Client: My target, a DUF7848 domain-containing protein from Streptomycetaceae, is: MSTRAIYRHVVHTIRHAPEGGITYEAFCVTGGCGAESGPHPEQEAAQDWALRHTGRTGHDLFRRVFTDHAEVTRAE

The starting antibody Fv is: VH: QVHLVQSGSELKKPGASVKVSCKASGYTFTDQVFKWVRQAPGQGLEWMGWINADTGETAYAQGFTGRFVFSLDTSVDTAFLEISSLKTEDTGIYYCATHKDRRNLREPYSPYEKAVWGRGTLVTVSS VL: QSVLTQPPSASGTPGQSVNISCSGSSSNIGDNLVYWYQQLPGTAPKLLIYRNNERRSGVPDRFSGSKSDTSASLAISGLRSEDEADYYCATFGDDSPVFLFGGGTKLTVL

Structure prediction before any mutation:
Amino acid sequence: MSTRAIYRHVVHTIRHAPEGGITYEAFCVTGGCGAESGPHPEQEAAQDWALRHTGRTGHDLFRRVFTDHAEVTRAE
Amino acid sequence: QVHLVQSGSELKKPGASVKVSCKASGYTFTDQVFKWVRQAPGQGLEWMGWINADTGETAYAQGFTGRFVFSLDTSVDTAFLEISSLKTEDTGIYYCATHKDRRNLREPYSPYEKAVWGRGTLVTVSS
Amino acid sequence: QSVLTQPPSASGTPGQSVNISCSGSSSNIGDNLVYWYQQLPGTAPKLLIYRNNERRSGVPDRFSGSKSDTSASLAISGLRSEDEADYYCATFGDDSPVFLFGGGTKLTVL
């Protein structure tokens, strides 16, 4: 008779931690530009920065970064 | 770690040409953007523009769109600045600086924070 | 003349504080991140401050940056003789895909 080790499954949930909010950033990825919006608490501010950057430079590709915090809670 | 070695001082007459080199080592050359900066004697820094080592794309600042040419030789991991029809006002120190192309990053960071600079090349244009 | 205007010189004695100003417009300084460079005599420039107020690794906390809508400032407290250098602000320009440097400020420590 062989026995396998059985790990107990503990149910967990994961959710956005609203206390930290969300940080929104945009980064111009045109070759040598290197411009960025910096961190903003509102998506529209980073987006508006990117639109203004395109209007000034013609650069039209951006990497967007969204940063939040998550909380993990045991069900029991 | 990226390491930049620039070519030595140049003494030229007006009307000649010069080609300054910037040899990179310690990283993948084609991941880099090369930037060029001029400093005339006793003057401030002037950003001349950049060349992308992967795509060959260039951008030149106003005032540097004529006699100034950026180029690359990927076989020797070297970026070049060529100045034709030299004038006495071209006298100065020419710096190269490099950072990773932001399109080639897997993580966000400021390319200016991580930029590496060469020591500069003095170009003297005198009769 | 530079779009970003700095005083051509500044001075102080060891232990004093100094501010170096950088004047521009809302479309360059206001809308973009500001950077500060130090150039010691005979050397390449090196980055001190990025993203308006973040110090590069290894830069002492006596260097600090701030900005408003049209201007930026580099503050140096506890001046030391090794702080004698040229200082440049930089940001993105109004009508150019390229970086702009300020005219530079020569700091003398008496």
């Amino acid at each position: 008779m062989s026995t396998r080790a059985i790990y107990r499954h503990v149910v967990h949930t994961i959710r956005h931690a609203p206390e930290g909010g969300i940080t929104y950033e945009a980064f111009c990825v045109t070759g040598g530009c290197g411009a960025e919006s910096g961190p903003h608490p509102e998506q529209e501010a980073a987006q508006d920065w990117a639109l203004r950057h395109t209007g000034r430079t013609g650069h039209d590709l951006f990497r967007r970064v969204f940063t939040d915090h998550a909380e993990v809670t045991r069900a029991e | 770690q990226v390491h930049l070695v620039q070519s030595g001082s140049e003494l030229k007459k007006p009307g000649a040409s010069v080609k300054v080199s910037c040899k990179a080592s310690g990283y993948t050359f084609t991941d880099q953007v090369f930037k060029w900066v001029r400093q005339a004697p006793g003057q401030g820094l002037e950003w001349m523009g950049w060349i992308n080592a992967d795509t060959g794309e260039t951008a030149y600042a106003q005032g540097f769109t004529g006699r100034f040419v950026f180029s690359l030789d990927t076989s020797v991991d070297t970026a070049f600045l060529e100045i034709s029809s030299l004038k006495t006002e071209d006298t100065g120190i020419y710096y190269c600086a490099t950072h990773k192309d932001r399109r080639n990053l897997r993580e966000p960071y400021s390319p200016y924070e991580k930029a590496v600079w060469g020591r500069g090349t003095l170009v003297t244009v005198s009769s | 003349q530079s779009v970003l205007t700095q005083p051509p010189s500044a001075s102080g004695t060891p232990g004093q504080s100094v501010n170096i100003s950088c004047s521009g417009s809302s479309s360059n300084i206001g809308d973009n991140l500001v950077y500060w460079y130090q150039q010691l005599p005979g050397t390449a420039p090196k980055l001190l401050i990025y993203r308006n107020n973040e110090r590069r690794s290894g830069v002492p906390d006596r260097f600090s940056g701030s900005k408003s809508d049209t201007s930026a400032s580099l503050a140096i407290s506890g001046l030391r003789s090794e702080d004698e250098a040229d200082y440049y602000c930089a940001t993105f320009g109004d009508d150019s895909p390229v970086f702009l440097f300020g005219g530079g400020t020569k700091l003398t420590v008496l």

Where is the site?

Consultant: It spans a loop from Val29 to Gly38, strand residues including Phe27 and Arg63, and a helix bearing Trp49, Arg52 and Arg56. Unprefixed residues are the target's; H: and L: mark the antibody chains, each numbered sequentially. All structures and binding outcomes here are computed, not measured.

Client: H:Val33 rests on Gly32, H:Asp101 grazes Gly31, and L:Phe92 covers Cys33, Gly34 and Ala35. Does H:Val33Asn + H:Asp101Trp + L:Phe92Lys damage the interface?

Consultant: Yes, predicted binding suffers badly. No reliable pose emerges; lysine may be a poor substitute for a ring lying against this loop.

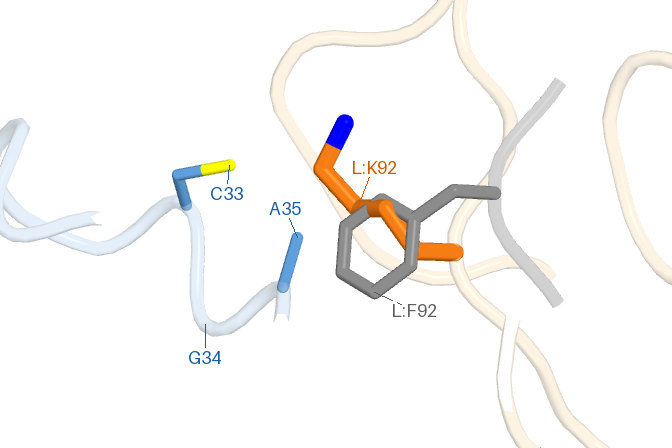
L:Phe92Lys beside Cys33, Gly34 and Ala35, with the old side chain gray, the new orange and the target blue. The close-ups each come from a single predicted structure, whose polar contacts are dashed; a bond that most other predictions lack is treated as absent in the text.

Client: L:Asp31 salt-bridges Arg52 and Arg56, and its backbone bonds to Trp49. L:Gly93 and L:Ser96 brush Arg56, the latter also Thr57. What should L:Asp31Asn + L:Gly93Glu + L:Ser96Ile do?

Consultant: It is expected to diminish binding sharply. The placement becomes uncertain, perhaps because neutral asparagine cannot form those salt bridges.

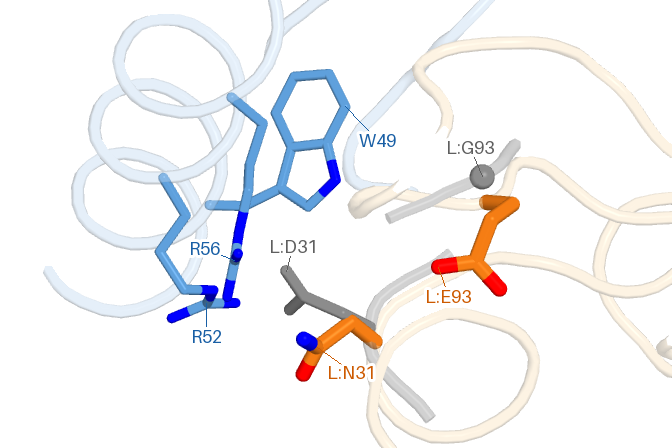
L:Asp31Asn and L:Gly93Glu with Trp49, Arg52 and Arg56.

Client: H:Pro111 skims Gly34. Is H:Pro111Ser + L:Asp31Arg + L:Ser96Arg beneficial, detrimental or neutral?

Consultant: Strongly detrimental in the prediction, with no dependable pose. Added arginines plausibly repel the helix's own.

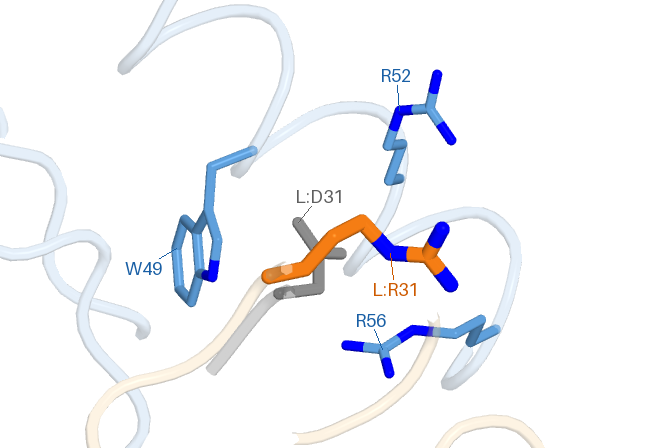
L:Asp31Arg with Trp49, Arg52 and Arg56.

Client: H:Arg102 lies on Phe27 and Val29 and hydrogen-bonds to Gly34 and Arg63. It salt-bridges Glu36, while L:Arg51 pairs with Glu25 and Glu36. Does H:Asp101Tyr + H:Arg102Trp + L:Arg51Trp hurt?

Consultant: Yes, binding likely suffers. The pose is unresolved, but aromatics cannot replace the charge facing those glutamates.

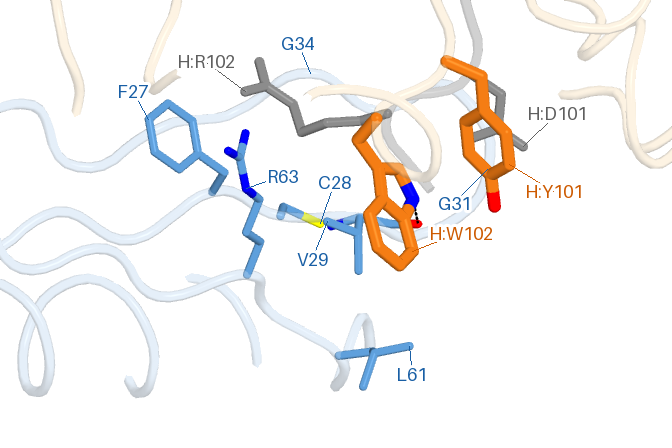
H:Arg102Trp and H:Asp101Tyr near Phe27, Val29, Gly31, Gly34 and Arg63.

Client: H:Val33 and H:Pro111 meet the loop's glycines; L:Asp95 has no lasting contact. What do you expect from H:Val33Ala + H:Pro111Val + L:Asp95Gly?

Consultant: Enhanced predicted binding, making this the baseline. H:Ala33 grazes Gly31 and Gly32, and H:Val111 sits clear. L:Gly95 bonds backbone to backbone with Arg56, and L:Asp94 gains a salt bridge to it. H:Arg102 loses Gly34 and Glu36, while H:Ser110 bonds to Glu36. Glycine's flexibility may help its loop settle against the helix.

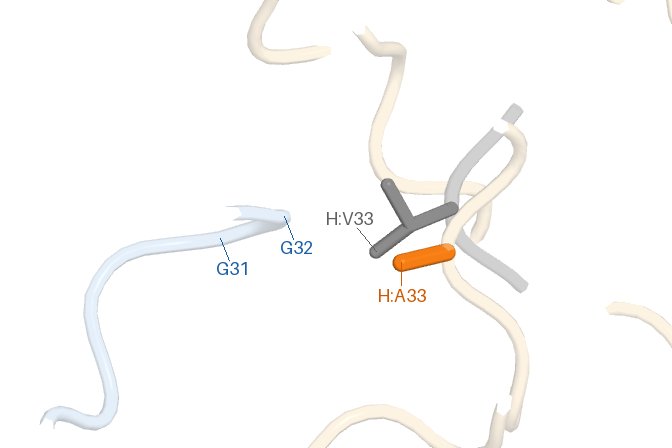
H:Val33Ala beside Gly31 and Gly32.

Client: H:Tyr112 leans on Gly34. Which label fits H:Tyr112Phe?

Consultant: Beneficial, by prediction, and it becomes the baseline. The ring stays on Gly34, though the H:Ser110–Glu36 bond and L:Arg51–Glu25 bridge disappear. The hydroxyl seems unnecessary, but the contacts don't explain the gain.

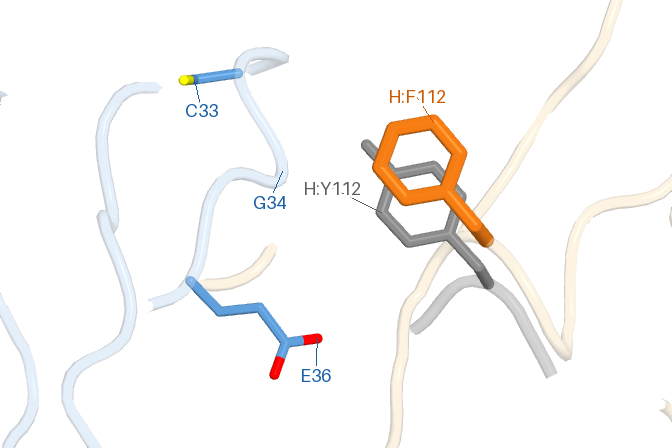
H:Tyr112Phe with Cys33, Gly34 and Glu36.

Client: H:Arg102 covers Phe27 and Val29, H:Arg103 touches Val29, and L:Asp94 bridges to Arg56. Is H:Arg102Tyr + H:Arg103Pro + L:Asp94Asn damaging?

Consultant: Yes, modelled binding drops steeply. H:Tyr102 keeps the packing and adds a backbone bond to Arg63, but H:Pro103 leaves Val29, L:Asn94 forms no salt bridge, and H:Lys35 loses its bond to Gly32. Proline may distort the heavy-chain loop.

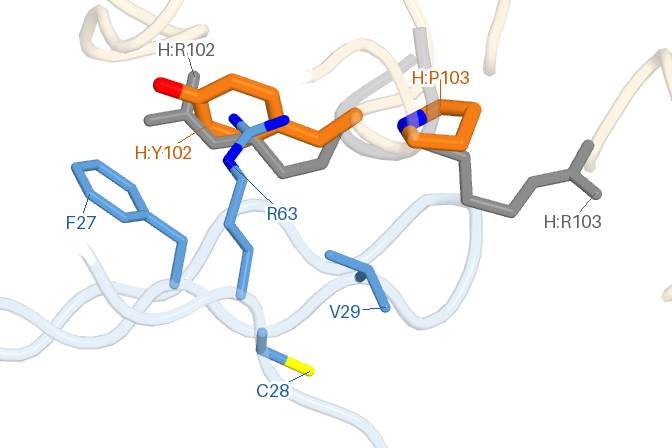
H:Arg102Tyr and H:Arg103Pro with Phe27, Cys28, Val29 and Arg63.

Client: L:Val98 touches Thr57, while L:Ser96 and L:Pro97 now make no stable contact. What is the effect of L:Ser96Pro + L:Pro97Ala + L:Val98Pro?

Consultant: It is expected to enhance binding and becomes the baseline. L:Pro96's backbone bonds to His59, L:Ala97 stays free, and L:Pro98 nestles against Cys33, Thr57 and His59. H:Arg103 gains a bond to Val29's backbone, although L:Asp94 loses its bridge. The prolines probably hold the loop in a complementary shape.

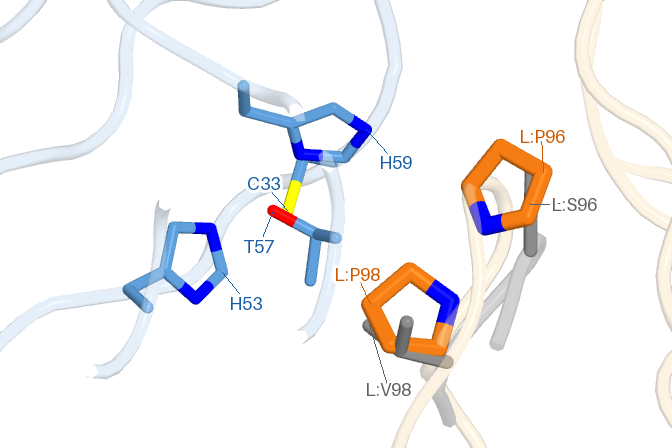
L:Val98Pro and L:Ser96Pro with Cys33, His53, Thr57 and His59.

Client: H:Ser110 brushes Glu36, H:Phe112 rests on Gly34, and L:Arg51 bridges to Glu36. How would you label H:Ser110Gly + H:Phe112Gly + L:Arg51Leu?

Consultant: Predicted to be very detrimental, with no trustworthy pose. Glu36 loses its charged partner, and the glycines may loosen the heavy-chain loop.

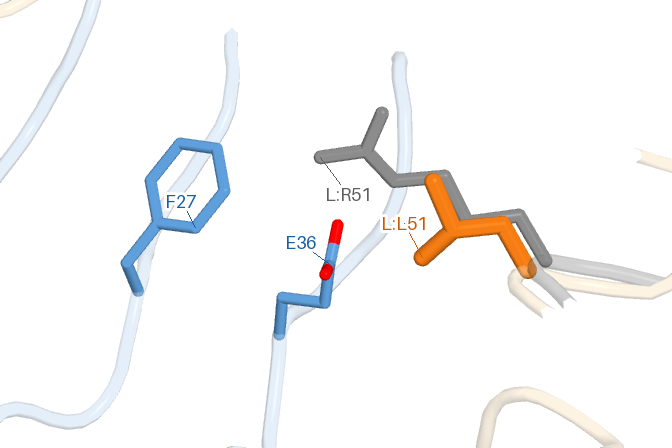
L:Arg51Leu, overlaid on the earlier pose, with Phe27 and Glu36.

Client: H:Ala33 grazes Gly31 and Gly32, H:Arg106 has no steady partner, and L:Leu33 lies over Glu36 and Gly38. Does H:Ala33Ser + H:Arg106Glu + L:Leu33Arg do harm?

Consultant: Yes, binding likely suffers greatly. L:Arg33 keeps the packing and bridges to Glu36, yet H:Arg102's packing on Val29 goes, as do the H:Arg103–Val29 and L:Asn32–Trp49 bonds. The new charge pair apparently cannot repay those losses.

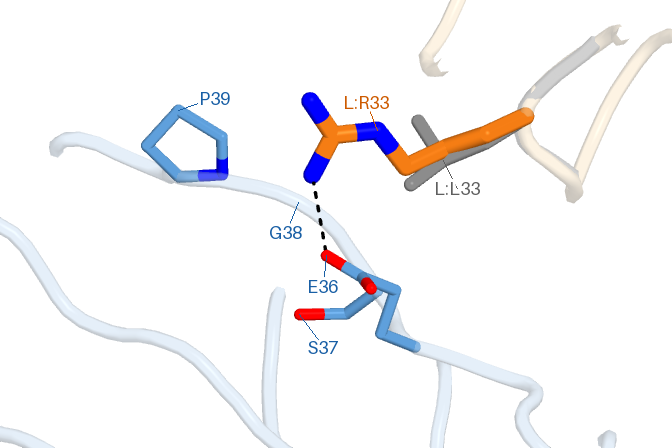
L:Leu33Arg with Glu36, Ser37, Gly38 and Pro39.

Client: H:Val111 now skims Gly34, and L:Asp94 skims Arg56. What about H:Val111Pro + L:Leu33Gly + L:Asp94Ser?

Consultant: Expect much weaker binding. H:Pro111 and L:Ser94 keep their light contacts, but L:Gly33 loses Glu36 and Gly38, and L:Asp31 no longer nestles against Arg52. Removing leucine probably leaves a gap.

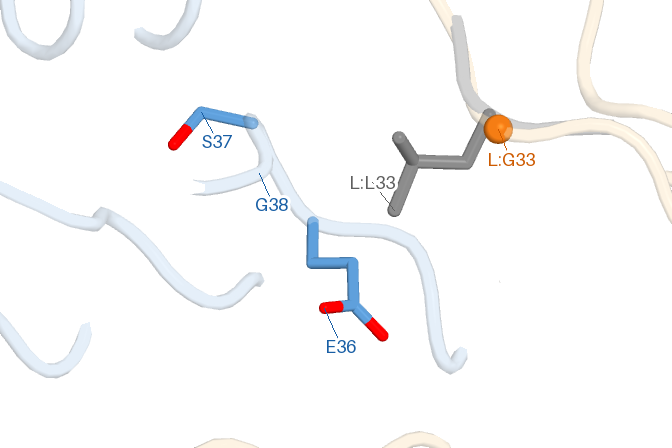
L:Leu33Gly with Glu36, Ser37 and Gly38.

Client: H:Arg103 bonds to Val29, and the backbones of L:Gly95 and L:Pro96 bond to Arg56 and His59. Your label for H:Arg103Asn + L:Gly95Tyr + L:Pro96His?

Consultant: Highly detrimental, as modelled. L:Tyr95 keeps its bond, but H:Asn103 and L:His96 disengage, and L:Pro98 loses its packing. Asparagine may be too short, and the light-chain loop probably shifts.

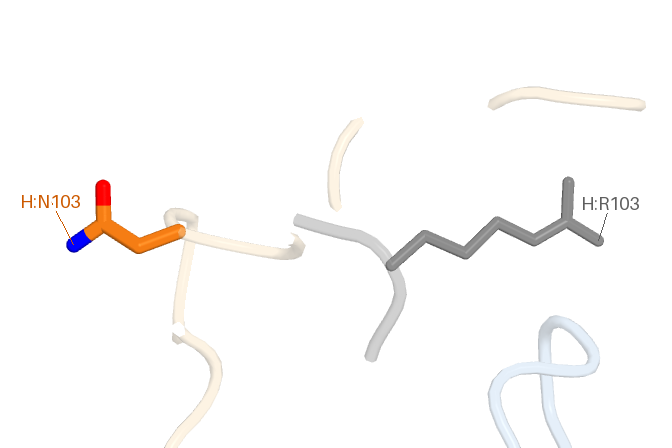
H:Arg103Asn, with the old binder overlaid on the new pose and no target residue close enough to draw.

Client: H:Asn104, H:Ala115 and L:Arg56 have no persistent target contact. Does H:Asn104Lys + H:Ala115Glu + L:Arg56Lys damage the interface?

Consultant: No, it likely benefits binding, and becomes the baseline. The new residues also stay clear, but L:Asp94 regains its bridge to the target's Arg56. Any effect is presumably indirect.

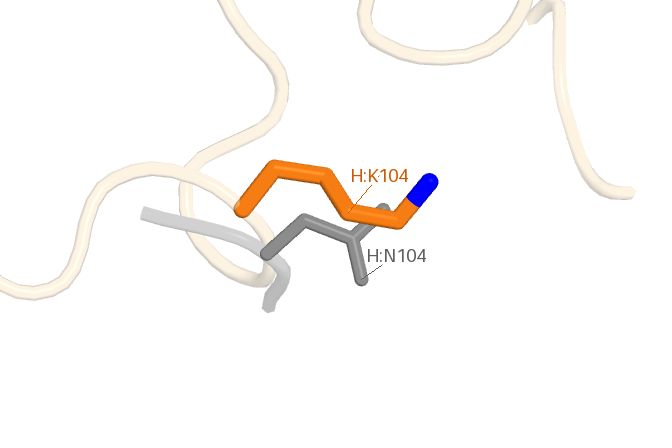
H:Asn104Lys, with no target residue close enough to draw.

Client: H:Trp50 covers Thr30, Gly31 and Gly32, H:Pro108 meets Phe27, and H:Phe112 meets Gly34. What is expected of H:Trp50Gln + H:Pro108Lys + H:Phe112Tyr?

Consultant: A large predicted loss. H:Tyr112 stays on Gly34, but H:Gln50 and H:Lys108 make only glancing contacts. H:Glu57 replaces H:Asn52 in bonding to Gly31, and L:Asp94's bridge goes. Glycines expose flat backbone, which tryptophan probably covers better than glutamine.

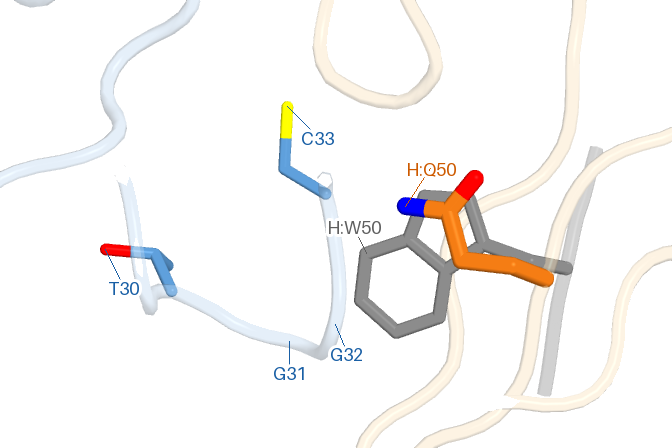
H:Trp50Gln with Thr30, Gly31, Gly32 and Cys33.

Client: And the label for H:Phe112Val alone, at that Gly34 contact?

Consultant: Neutral in the prediction, so the baseline stands. Valine only brushes Gly34; L:Asp94's bridge goes, but so does a like-charge approach between H:Arg102 and Arg63. A ring appears optional here.

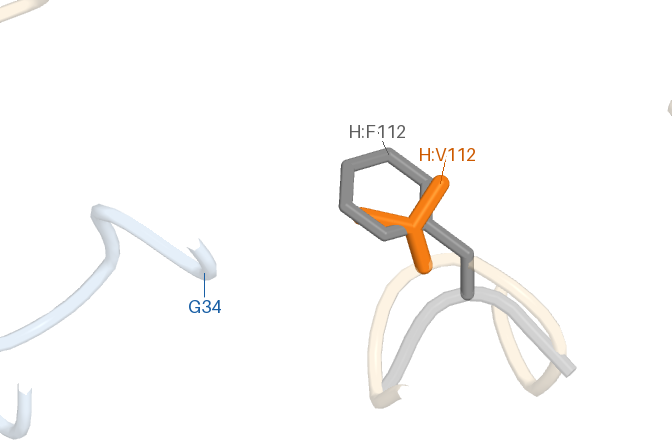
H:Phe112Val beside Gly34.

Client: Which design is best overall?

Consultant: The mutant completed by H:Asn104Lys + H:Ala115Glu + L:Arg56Lys, which also carries H:Val33Ala + H:Pro111Val + L:Asp95Gly, H:Tyr112Phe, and L:Ser96Pro + L:Pro97Ala + L:Val98Pro. Its interface is confidently modelled, and it is predicted to bind far better than the start.

Its sequence is: VH: QVHLVQSGSELKKPGASVKVSCKASGYTFTDQAFKWVRQAPGQGLEWMGWINADTGETAYAQGFTGRFVFSLDTSVDTAFLEISSLKTEDTGIYYCATHKDRRKLREPYSVFEKEVWGRGTLVTVSS VL: QSVLTQPPSASGTPGQSVNISCSGSSSNIGDNLVYWYQQLPGTAPKLLIYRNNERKSGVPDRFSGSKSDTSASLAISGLRSEDEADYYCATFGDGPAPFLFGGGTKLTVL

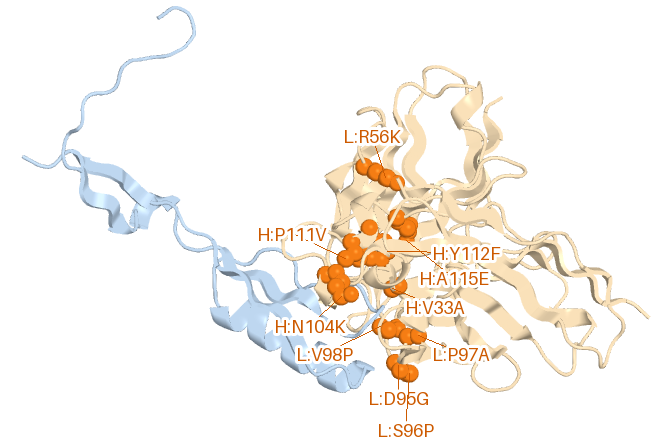
The final complex, target pale blue and binder pale orange, with changed side chains as orange spheres.

Client: What does this target want from a binder?

Consultant: The predictions favor nonpolar cover for the glycine-rich loop from H:Trp50, L:Phe92 and L:Leu33, with phenylalanine or valine at H:112. They favor acidic L:Asp31 and L:Asp94 facing the helix arginines, and basic L:Arg51 facing Glu36. H:Arg102 and H:Arg103 supply long side chains across Val29, while H:Pro108 meets Phe27. L:Gly95, L:Pro96 and L:Pro98 fit Arg56, Thr57 and His59 through backbone bonds and close packing.

They disfavor positive charge facing the helix, stripping the loop's nonpolar cover, and removing Glu36's partner. Only the mutations at H:112 appear alone, so the other preferences are inferred from combinations.